# Reading a Designed Interface: A Helical Minibinder Against a DUF386 Domain Protein

The target is a DUF386 domain-containing protein from *Macrococcus canis*.

Target sequence: MLLMEYKNSKLQSDINNPVINKIIDYINEKSLDNVGQGIHTINDNFYYNVIEMNTTIAENREWESHKEFYDVHLILEGSERIQFNYLSNMNLEEYDAKNDWQKMNGNFKFDFILEEGDLLLLEPNDAHKTGIIINAPAPIRKVVFKVHI

Starting binder, a 94-residue minibinder: DEDDDEAYVRYFFAAYDFGAFLAALAGMDDPEEQVRYFKRYFKLLRKMFKRRYPSEELRKLFERMFFERVGDFLAANKLDPELEELFEEYFLEQ

All structures and binding outcomes below are computed by a model that scores the interface; none has been measured.

## Helix 1 beside target Gln37

The starting design is the first baseline, and the first edit to it is Ala15Glu. Ala15 sits on the binder's helix 1 and has no steady contact with the target. The edit brings a predicted gain in binding, so Glu15 is carried forward. The new side chain only grazes target Gln37, and binder Tyr41 loses its hydrogen bond to target Asn54. A charged chain can sit comfortably near a polar glutamine, but so light a contact does not fully explain the gain.

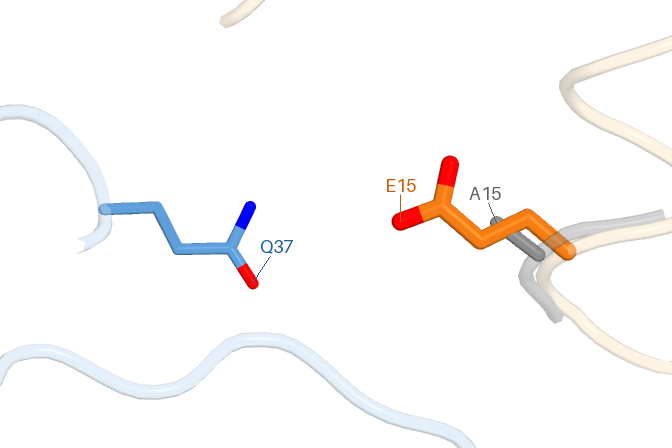
Close-up of Ala15Glu on the binder (old side chain gray, new one orange), with target Gln37 in blue. These views use one predicted model apiece and draw its polar contacts as dashes; only those that persist from model to model count as bonds in the text.

## Helix 3 over target Pro137 to Pro139, and helix 1 at Met53

The next design combines Met28Glu + Tyr41Phe + Leu45Tyr. In the baseline, Met28, in a loop, brushes target Ala136. On helix 3, Tyr41 lies against target Pro137, Ala138 and Pro139, and Leu45 rests on Pro139. Together the edits are predicted to impair binding severely, and the baseline stands. The model no longer places the binder with confidence, so there are no new contacts to compare. One possible factor is Tyr45, a bulkier and more polar side chain where leucine had met a proline, but the three edits cannot be separated.

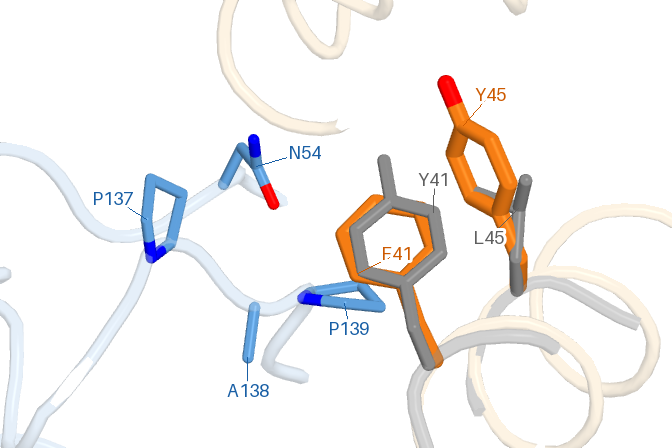
Close-up of Tyr41Phe and Leu45Tyr on the binder, with target Asn54, Pro137, Ala138 and Pro139.

Four edits come next: Tyr16Ala + Ala24Gly + Met28Gln + Lys47Glu. Tyr16, on helix 1, packs against target Met53 and Pro139, while its backbone hydrogen-bonds to Asn54. Ala24, on helix 2, lightly touches Ala136 and Pro137; Met28 brushes Ala136; and Lys47, on helix 3, lies along target Glu77. Predicted affinity is far lower, and the edits are dropped. No dependable binding arrangement emerges. Two changes look unfavorable on simple grounds: Ala16 gives up an aromatic ring, and Glu47 would put a negative charge near the negative Glu77. Their separate costs are unknown.

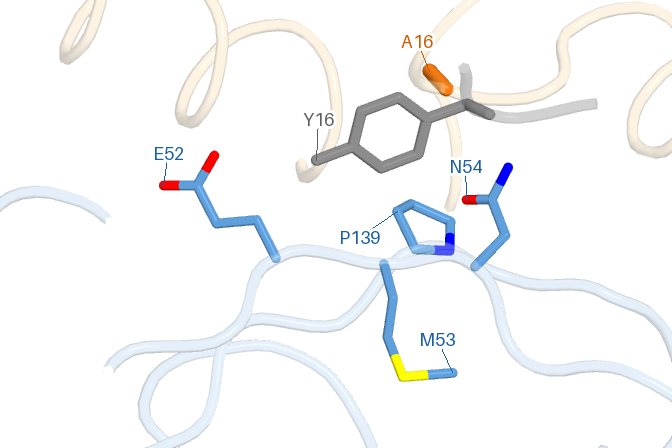
Close-up of Tyr16Ala on the binder, with target Glu52, Met53, Asn54 and Pro139.

Position 16 changes again in Tyr16Gln + Met48His + Arg51Tyr. Besides the Tyr16 contacts just described, the baseline has Met48 packed on target Glu52, Pro139, Ile140 and Arg141. Arg51 forms salt bridges with target Glu52 and Glu77, and its side chain hydrogen-bonds to the backbone of Asp33. It also packs on Arg141, despite the like charge. This design is predicted to bind much more weakly, leaving the baseline unchanged. Its placement is too uncertain to read contacts from. Tyr51 lacks the positive charge needed for the two salt bridges, a likely contributor among three simultaneous edits.

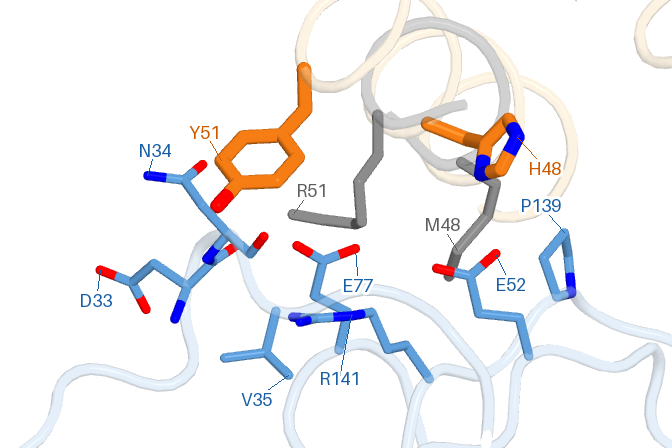
Arg51Tyr and Met48His, with the edited binder laid onto the earlier design's pose, near target Asp33, Asn34, Val35, Glu52, Glu77, Pro139 and Arg141.

## Helix 4, then the charged side of helix 3

Gly71Ala is a single edit on helix 4, at a position with no steady target contact. Predicted binding is essentially unchanged, so glycine stays. Ala71 makes no steady contact either, which fits the flat result.

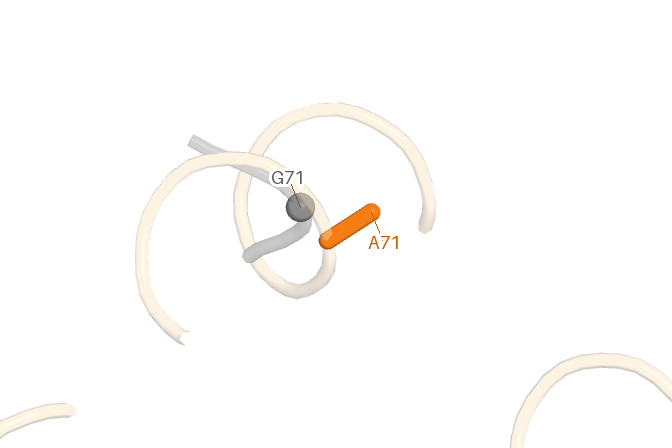
Close-up of Gly71Ala on the binder; no target residue is close enough to be drawn.

The next design returns to helix 3 with Tyr37Met + Lys47Phe + Met48Ser + Arg51Tyr. Tyr37 packs on target Ala136, and its side chain hydrogen-bonds to the backbone of Pro137. Lys47 lies on Glu77, Met48 covers Glu52, Pro139, Ile140 and Arg141, and Arg51 makes the charged contacts described above. The set is predicted to diminish binding greatly, and none of it is kept. Again the model finds no reliable placement. The edits remove two positive charges near target acids and a tyrosine that hydrogen-bonds, any of which could matter.

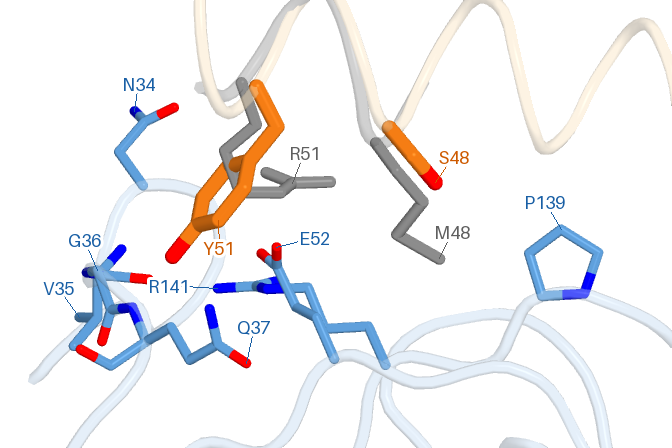
Arg51Tyr and Met48Ser, with the edited binder laid onto the earlier design's pose, near target Asn34, Val35, Gly36, Gln37, Glu52, Pro139 and Arg141.

## Helix 2 and Tyr37 around target Ala136 and Pro137

Here the edits are Ala20Ile + Ala24Gly + Tyr37Leu. Ala20 and Ala24, both on helix 2, make light contact with the target: Ala20 with Pro137, Ala24 with Ala136 and Pro137. Tyr37 has the packing and hydrogen bond already noted. A large predicted loss follows, and the baseline holds. No trustworthy interface remains to inspect. Leucine is greasy enough to pack but cannot form tyrosine's side-chain hydrogen bond, one plausible part of the loss.

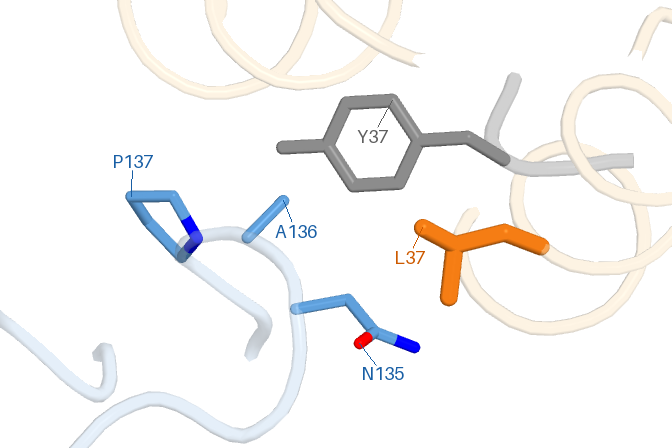
Close-up of Tyr37Leu on the binder, with target Asn135, Ala136 and Pro137.

Tyr37Arg then tests the position alone, replacing the same packing on Ala136 and hydrogen bond to the Pro137 backbone. The single edit is predicted to bind far more weakly, so Tyr37 remains. This time the contacts can be read: Arg37 packs on target Asn135 instead, and both tyrosine contacts are gone. Elsewhere, Tyr41 loses Ala138, Leu44 loses Gly78, and Lys47 loses Glu77. A long, charged side chain seems a poor substitute for an aromatic ring beside small, nonpolar Ala136.

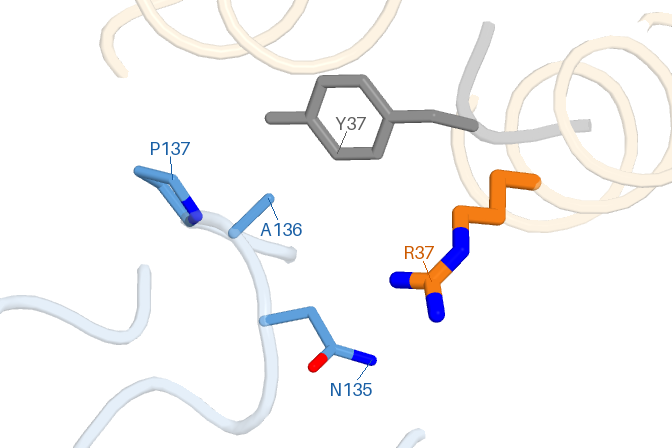
Close-up of Tyr37Arg on the binder, with target Asn135, Ala136 and Pro137.

## Helix 1 at target Met53 and Asn54

The next set, all on helix 1, is Asp4Thr + Ala14Lys + Tyr16Phe. Asp4 and Ala14 have no steady target contact; Tyr16 packs on Met53 and Pro139, with its backbone bonded to Asn54. Together the edits are predicted to improve binding, and all three join the baseline. Thr4 and Lys14 still touch nothing steadily. Phe16 keeps the backbone hydrogen bond and packs on Glu52, Met53, Asn54 and Pro139. A nonpolar ring suits Met53 and Pro139, though the gain belongs to the set, not demonstrably to Phe16.

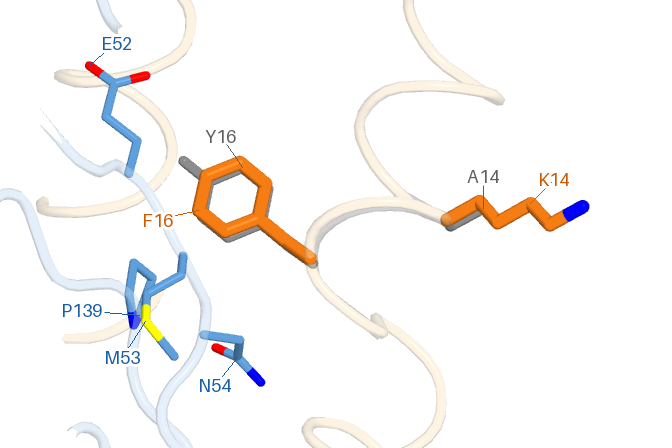
Close-up of Tyr16Phe and Ala14Lys on the binder, with target Glu52, Met53, Asn54 and Pro139.

Asp17Ile + Ala20Gly + Tyr41Val + Arg52Gln follows. Asp17, in a loop, grazes target Asn54; Ala20 grazes Pro137; Tyr41 packs on Ala138 and Pro139; and Arg52, on helix 3, forms a salt bridge with target Glu52. Predicted affinity falls steeply, and the edits are discarded. The model cannot settle the binder on the target. Gln52 is uncharged and cannot replace the salt bridge, while Val41 offers much less surface than tyrosine; either may contribute.

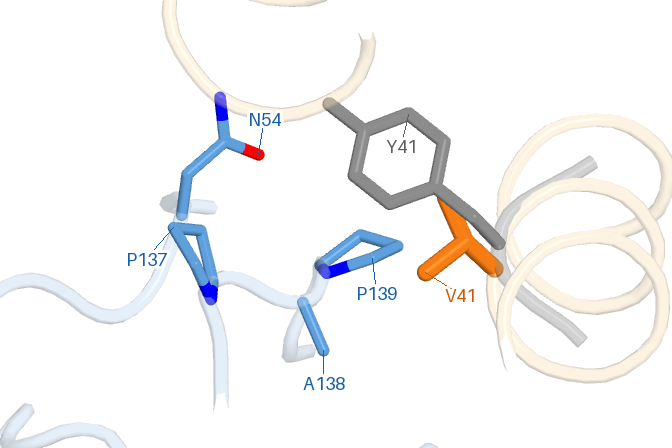
Close-up of Tyr41Val on the binder, with target Asn54, Pro137, Ala138 and Pro139.

## Helix 3 between target Glu77 and Arg141

Another four edits arrive together: Asp17Glu + Asp30Thr + Leu44Ala + Met48Leu. Asp17 grazes Asn54, and Asp30, in a loop, has no steady contact. Leu44 packs on target Glu77, Gly78 and Pro139; Met48 packs on Glu52, Pro139, Ile140 and Arg141. The combination is predicted to boost binding, and all four edits are carried forward. Glu17 now lightly reaches Thr56 as well as Asn54, and Tyr41 regains its hydrogen bond to Asn54. Yet Ala44 keeps only Pro139, Leu48 keeps only Glu52 and Arg141, and Arg51 loses its salt bridge with Glu52. With contacts both won and lost, the source of the gain is unclear.

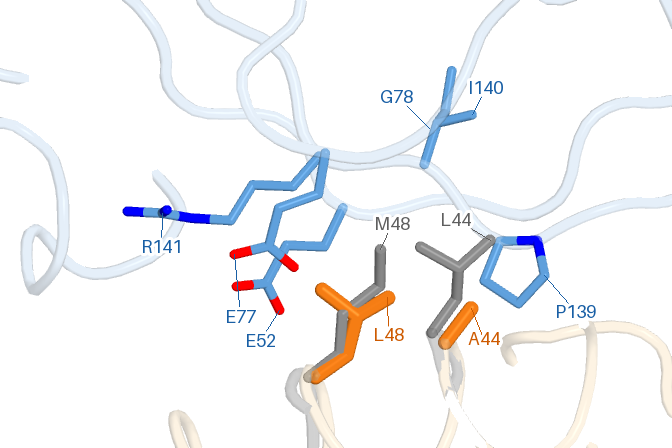
Close-up of Met48Leu and Leu44Ala on the binder, with target Glu52, Glu77, Gly78, Pro139, Ile140 and Arg141.

## Outlying positions and the ring at position 16

Tyr11Asn changes a helix 1 residue with no steady target contact. The prediction barely moves, and tyrosine is retained. Asn11 does not touch the target either, consistent with a position that matters little to the interface.

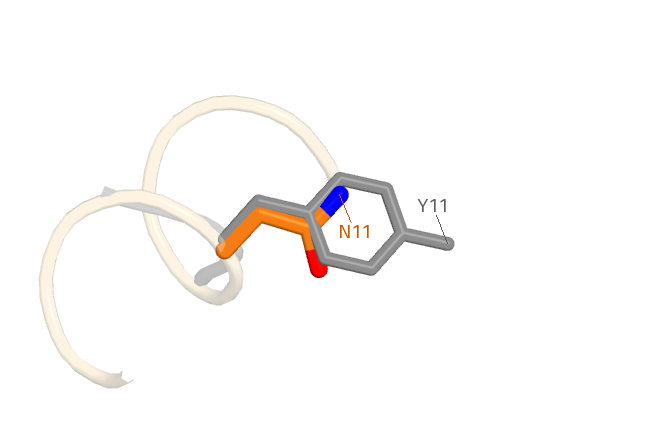
Close-up of Tyr11Asn on the binder; no target residue is close enough to be drawn.

Tyr53Asn + Arg69Ala + Glu84Leu also avoids the contact surface: the residues lie in a loop, helix 4 and helix 5, and none steadily meets the target. Even so, the design is predicted to bind far more weakly, and the baseline stays put. Confidence in the binding arrangement is lost. Contacts cannot explain this; harm to the binder's own fold is possible but not shown.

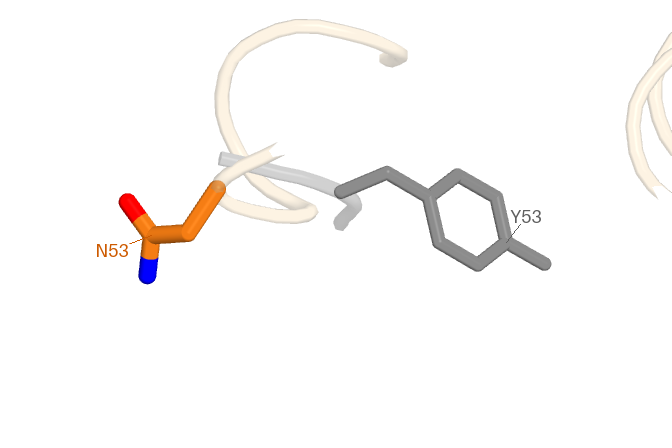
Tyr53Asn, with the edited binder laid onto the earlier design's pose; no target residue is close enough to be drawn.

Glu84Leu reappears in Phe16Met + Glu63Ile + Ala75Lys + Glu84Leu. Phe16 packs on target Glu52, Met53, Asn54 and Pro139 and keeps its backbone bond to Asn54; the other three positions, on helices 4 and 5, lack steady contacts. There is a plain predicted loss, and the baseline is kept. Met16 retains the backbone bond and most of the packing but no longer packs on Glu52, while Arg52 gains a hydrogen bond to target Gln37. Losing the aromatic ring may weaken the packing, but the three distant edits could also contribute.

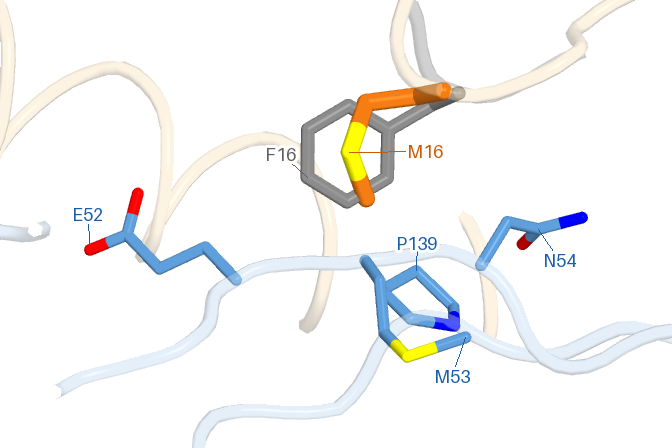
Close-up of Phe16Met on the binder, with target Glu52, Met53, Asn54 and Pro139.

Phe38Ile + Ser55Thr + Val70Thr touches helix 3, a loop and helix 4, all at positions without steady target contact. Predicted binding stays level, and none of the edits is adopted. The new residues make no steady contacts, in keeping with the result.

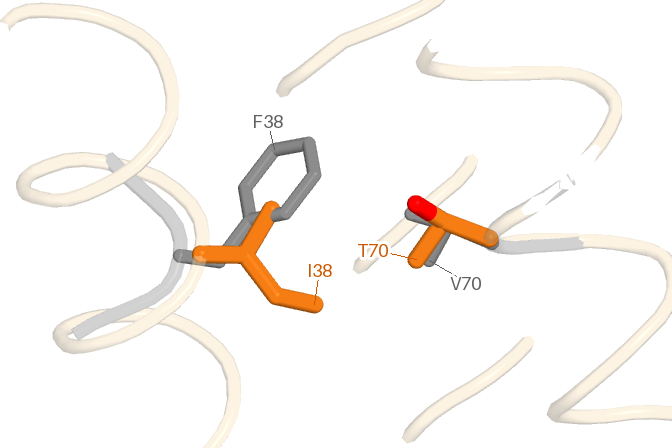
Close-up of Phe38Ile and Val70Thr on the binder; no target residue is close enough to be drawn.

## The loop and helix 2 edge, and the center of helix 3

The next design is Glu17Ala + Ala24Ile + Met28Tyr + Tyr37Leu. Glu17 grazes target Asn54 and Thr56, Ala24 packs on Pro137, Met28 brushes Ala136, and Tyr37 packs on Ala136 while hydrogen-bonding to the Pro137 backbone. Predicted affinity is much lower, and the baseline is unchanged. New contacts do appear: Tyr28 packs on Ala136 and its side chain hydrogen-bonds to the Asn135 backbone, Tyr8 hydrogen-bonds to Glu52, and Arg51 packs on Glu77. But Leu37 keeps only its packing, Ala17 touches nothing steadily, Leu48 loses Glu52 and Arg141, and Arg51 loses its bond to the Asp33 backbone. The added contacts apparently do not make up for those lost.

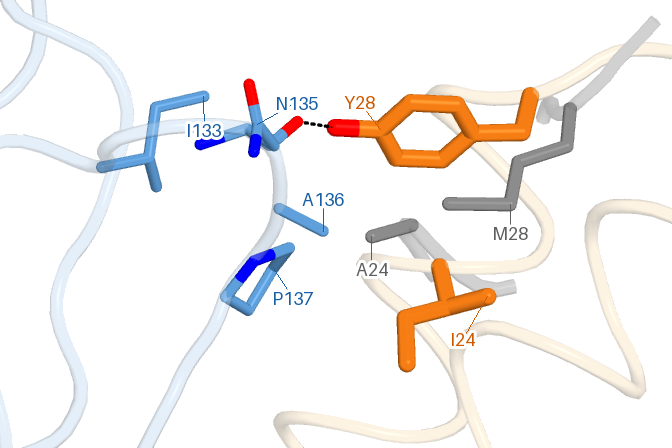
Met28Tyr and Ala24Ile, with the old binder laid onto the new pose, near target Ile133, Asn135, Ala136 and Pro137.

Last comes Glu17Tyr + Leu45Tyr + Lys47Glu + Arg52Met. Glu17 grazes Asn54 and Thr56, Leu45 packs on Pro139, Lys47 lies on Glu77, and Arg52 pairs with target Glu52. The edits are predicted to weaken binding drastically, and they are rejected. No confident interface survives. Replacing two positive residues near target acids, one with a negative side chain and one with a neutral one, is a reasonable suspect, though not an isolated cause.

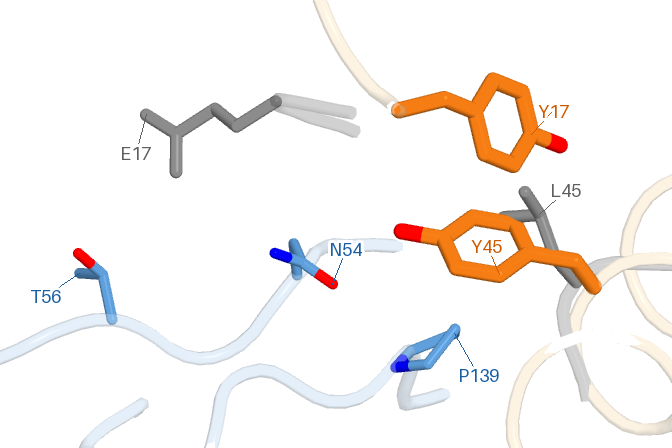
Leu45Tyr and Glu17Tyr, with the edited binder laid onto the earlier design's pose, near target Asn54, Thr56 and Pro139.

## The final complex

The best design is the baseline formed by Asp17Glu + Asp30Thr + Leu44Ala + Met48Leu, which also carries Ala15Glu and Asp4Thr + Ala14Lys + Tyr16Phe. It is predicted to bind far more tightly than the starting design.

Final binder: DEDTDEAYVRYFFKEFEFGAFLAALAGMDTPEEQVRYFKRYFKALRKLFKRRYPSEELRKLFERMFFERVGDFLAANKLDPELEELFEEYFLEQ

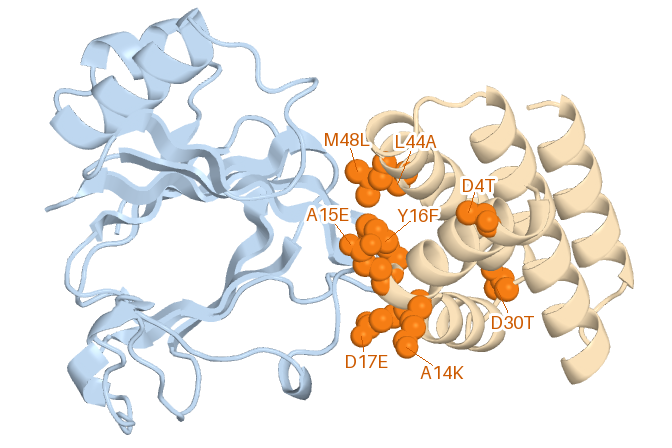
The whole final complex, with the target pale blue, the binder pale orange, and side chains that differ from the start shown as orange spheres.

## What this target wants from a binder

The predictions favor an aromatic residue at position 16, against target Met53 and Pro139. Phenylalanine belongs to an improved set, while alanine, glutamine and methionine appear only in weaker ones.

Position 37 gives the clearest lesson. Tyrosine both packs on Ala136 and hydrogen-bonds to the Pro137 backbone; arginine alone causes a large predicted loss, and leucine and methionine occur only in losing combinations.

Nearby, Tyr41 and Leu45 suit the Pro137 to Pro139 stretch. Phenylalanine or valine at 41 and tyrosine at 45 accompany large losses, always with other edits. Position 44 accepts alanine and position 48 accepts leucine within an improved set, so more contact is not always better.

Target Glu52 and Glu77 favor positive partners: Lys47, Arg51 and Arg52. Neutral or negative replacements there occur only in much weaker designs, though never alone. Small alanines at 20 and 24 are the safer choice beside Pro137, with the same caveat.

At the rim, Glu15 alone brings a predicted gain, and Glu17 is part of an improved set. Away from the interface, several edits change nothing, but Tyr53Asn + Arg69Ala + Glu84Leu warns that a residue without target contacts is not always free to change.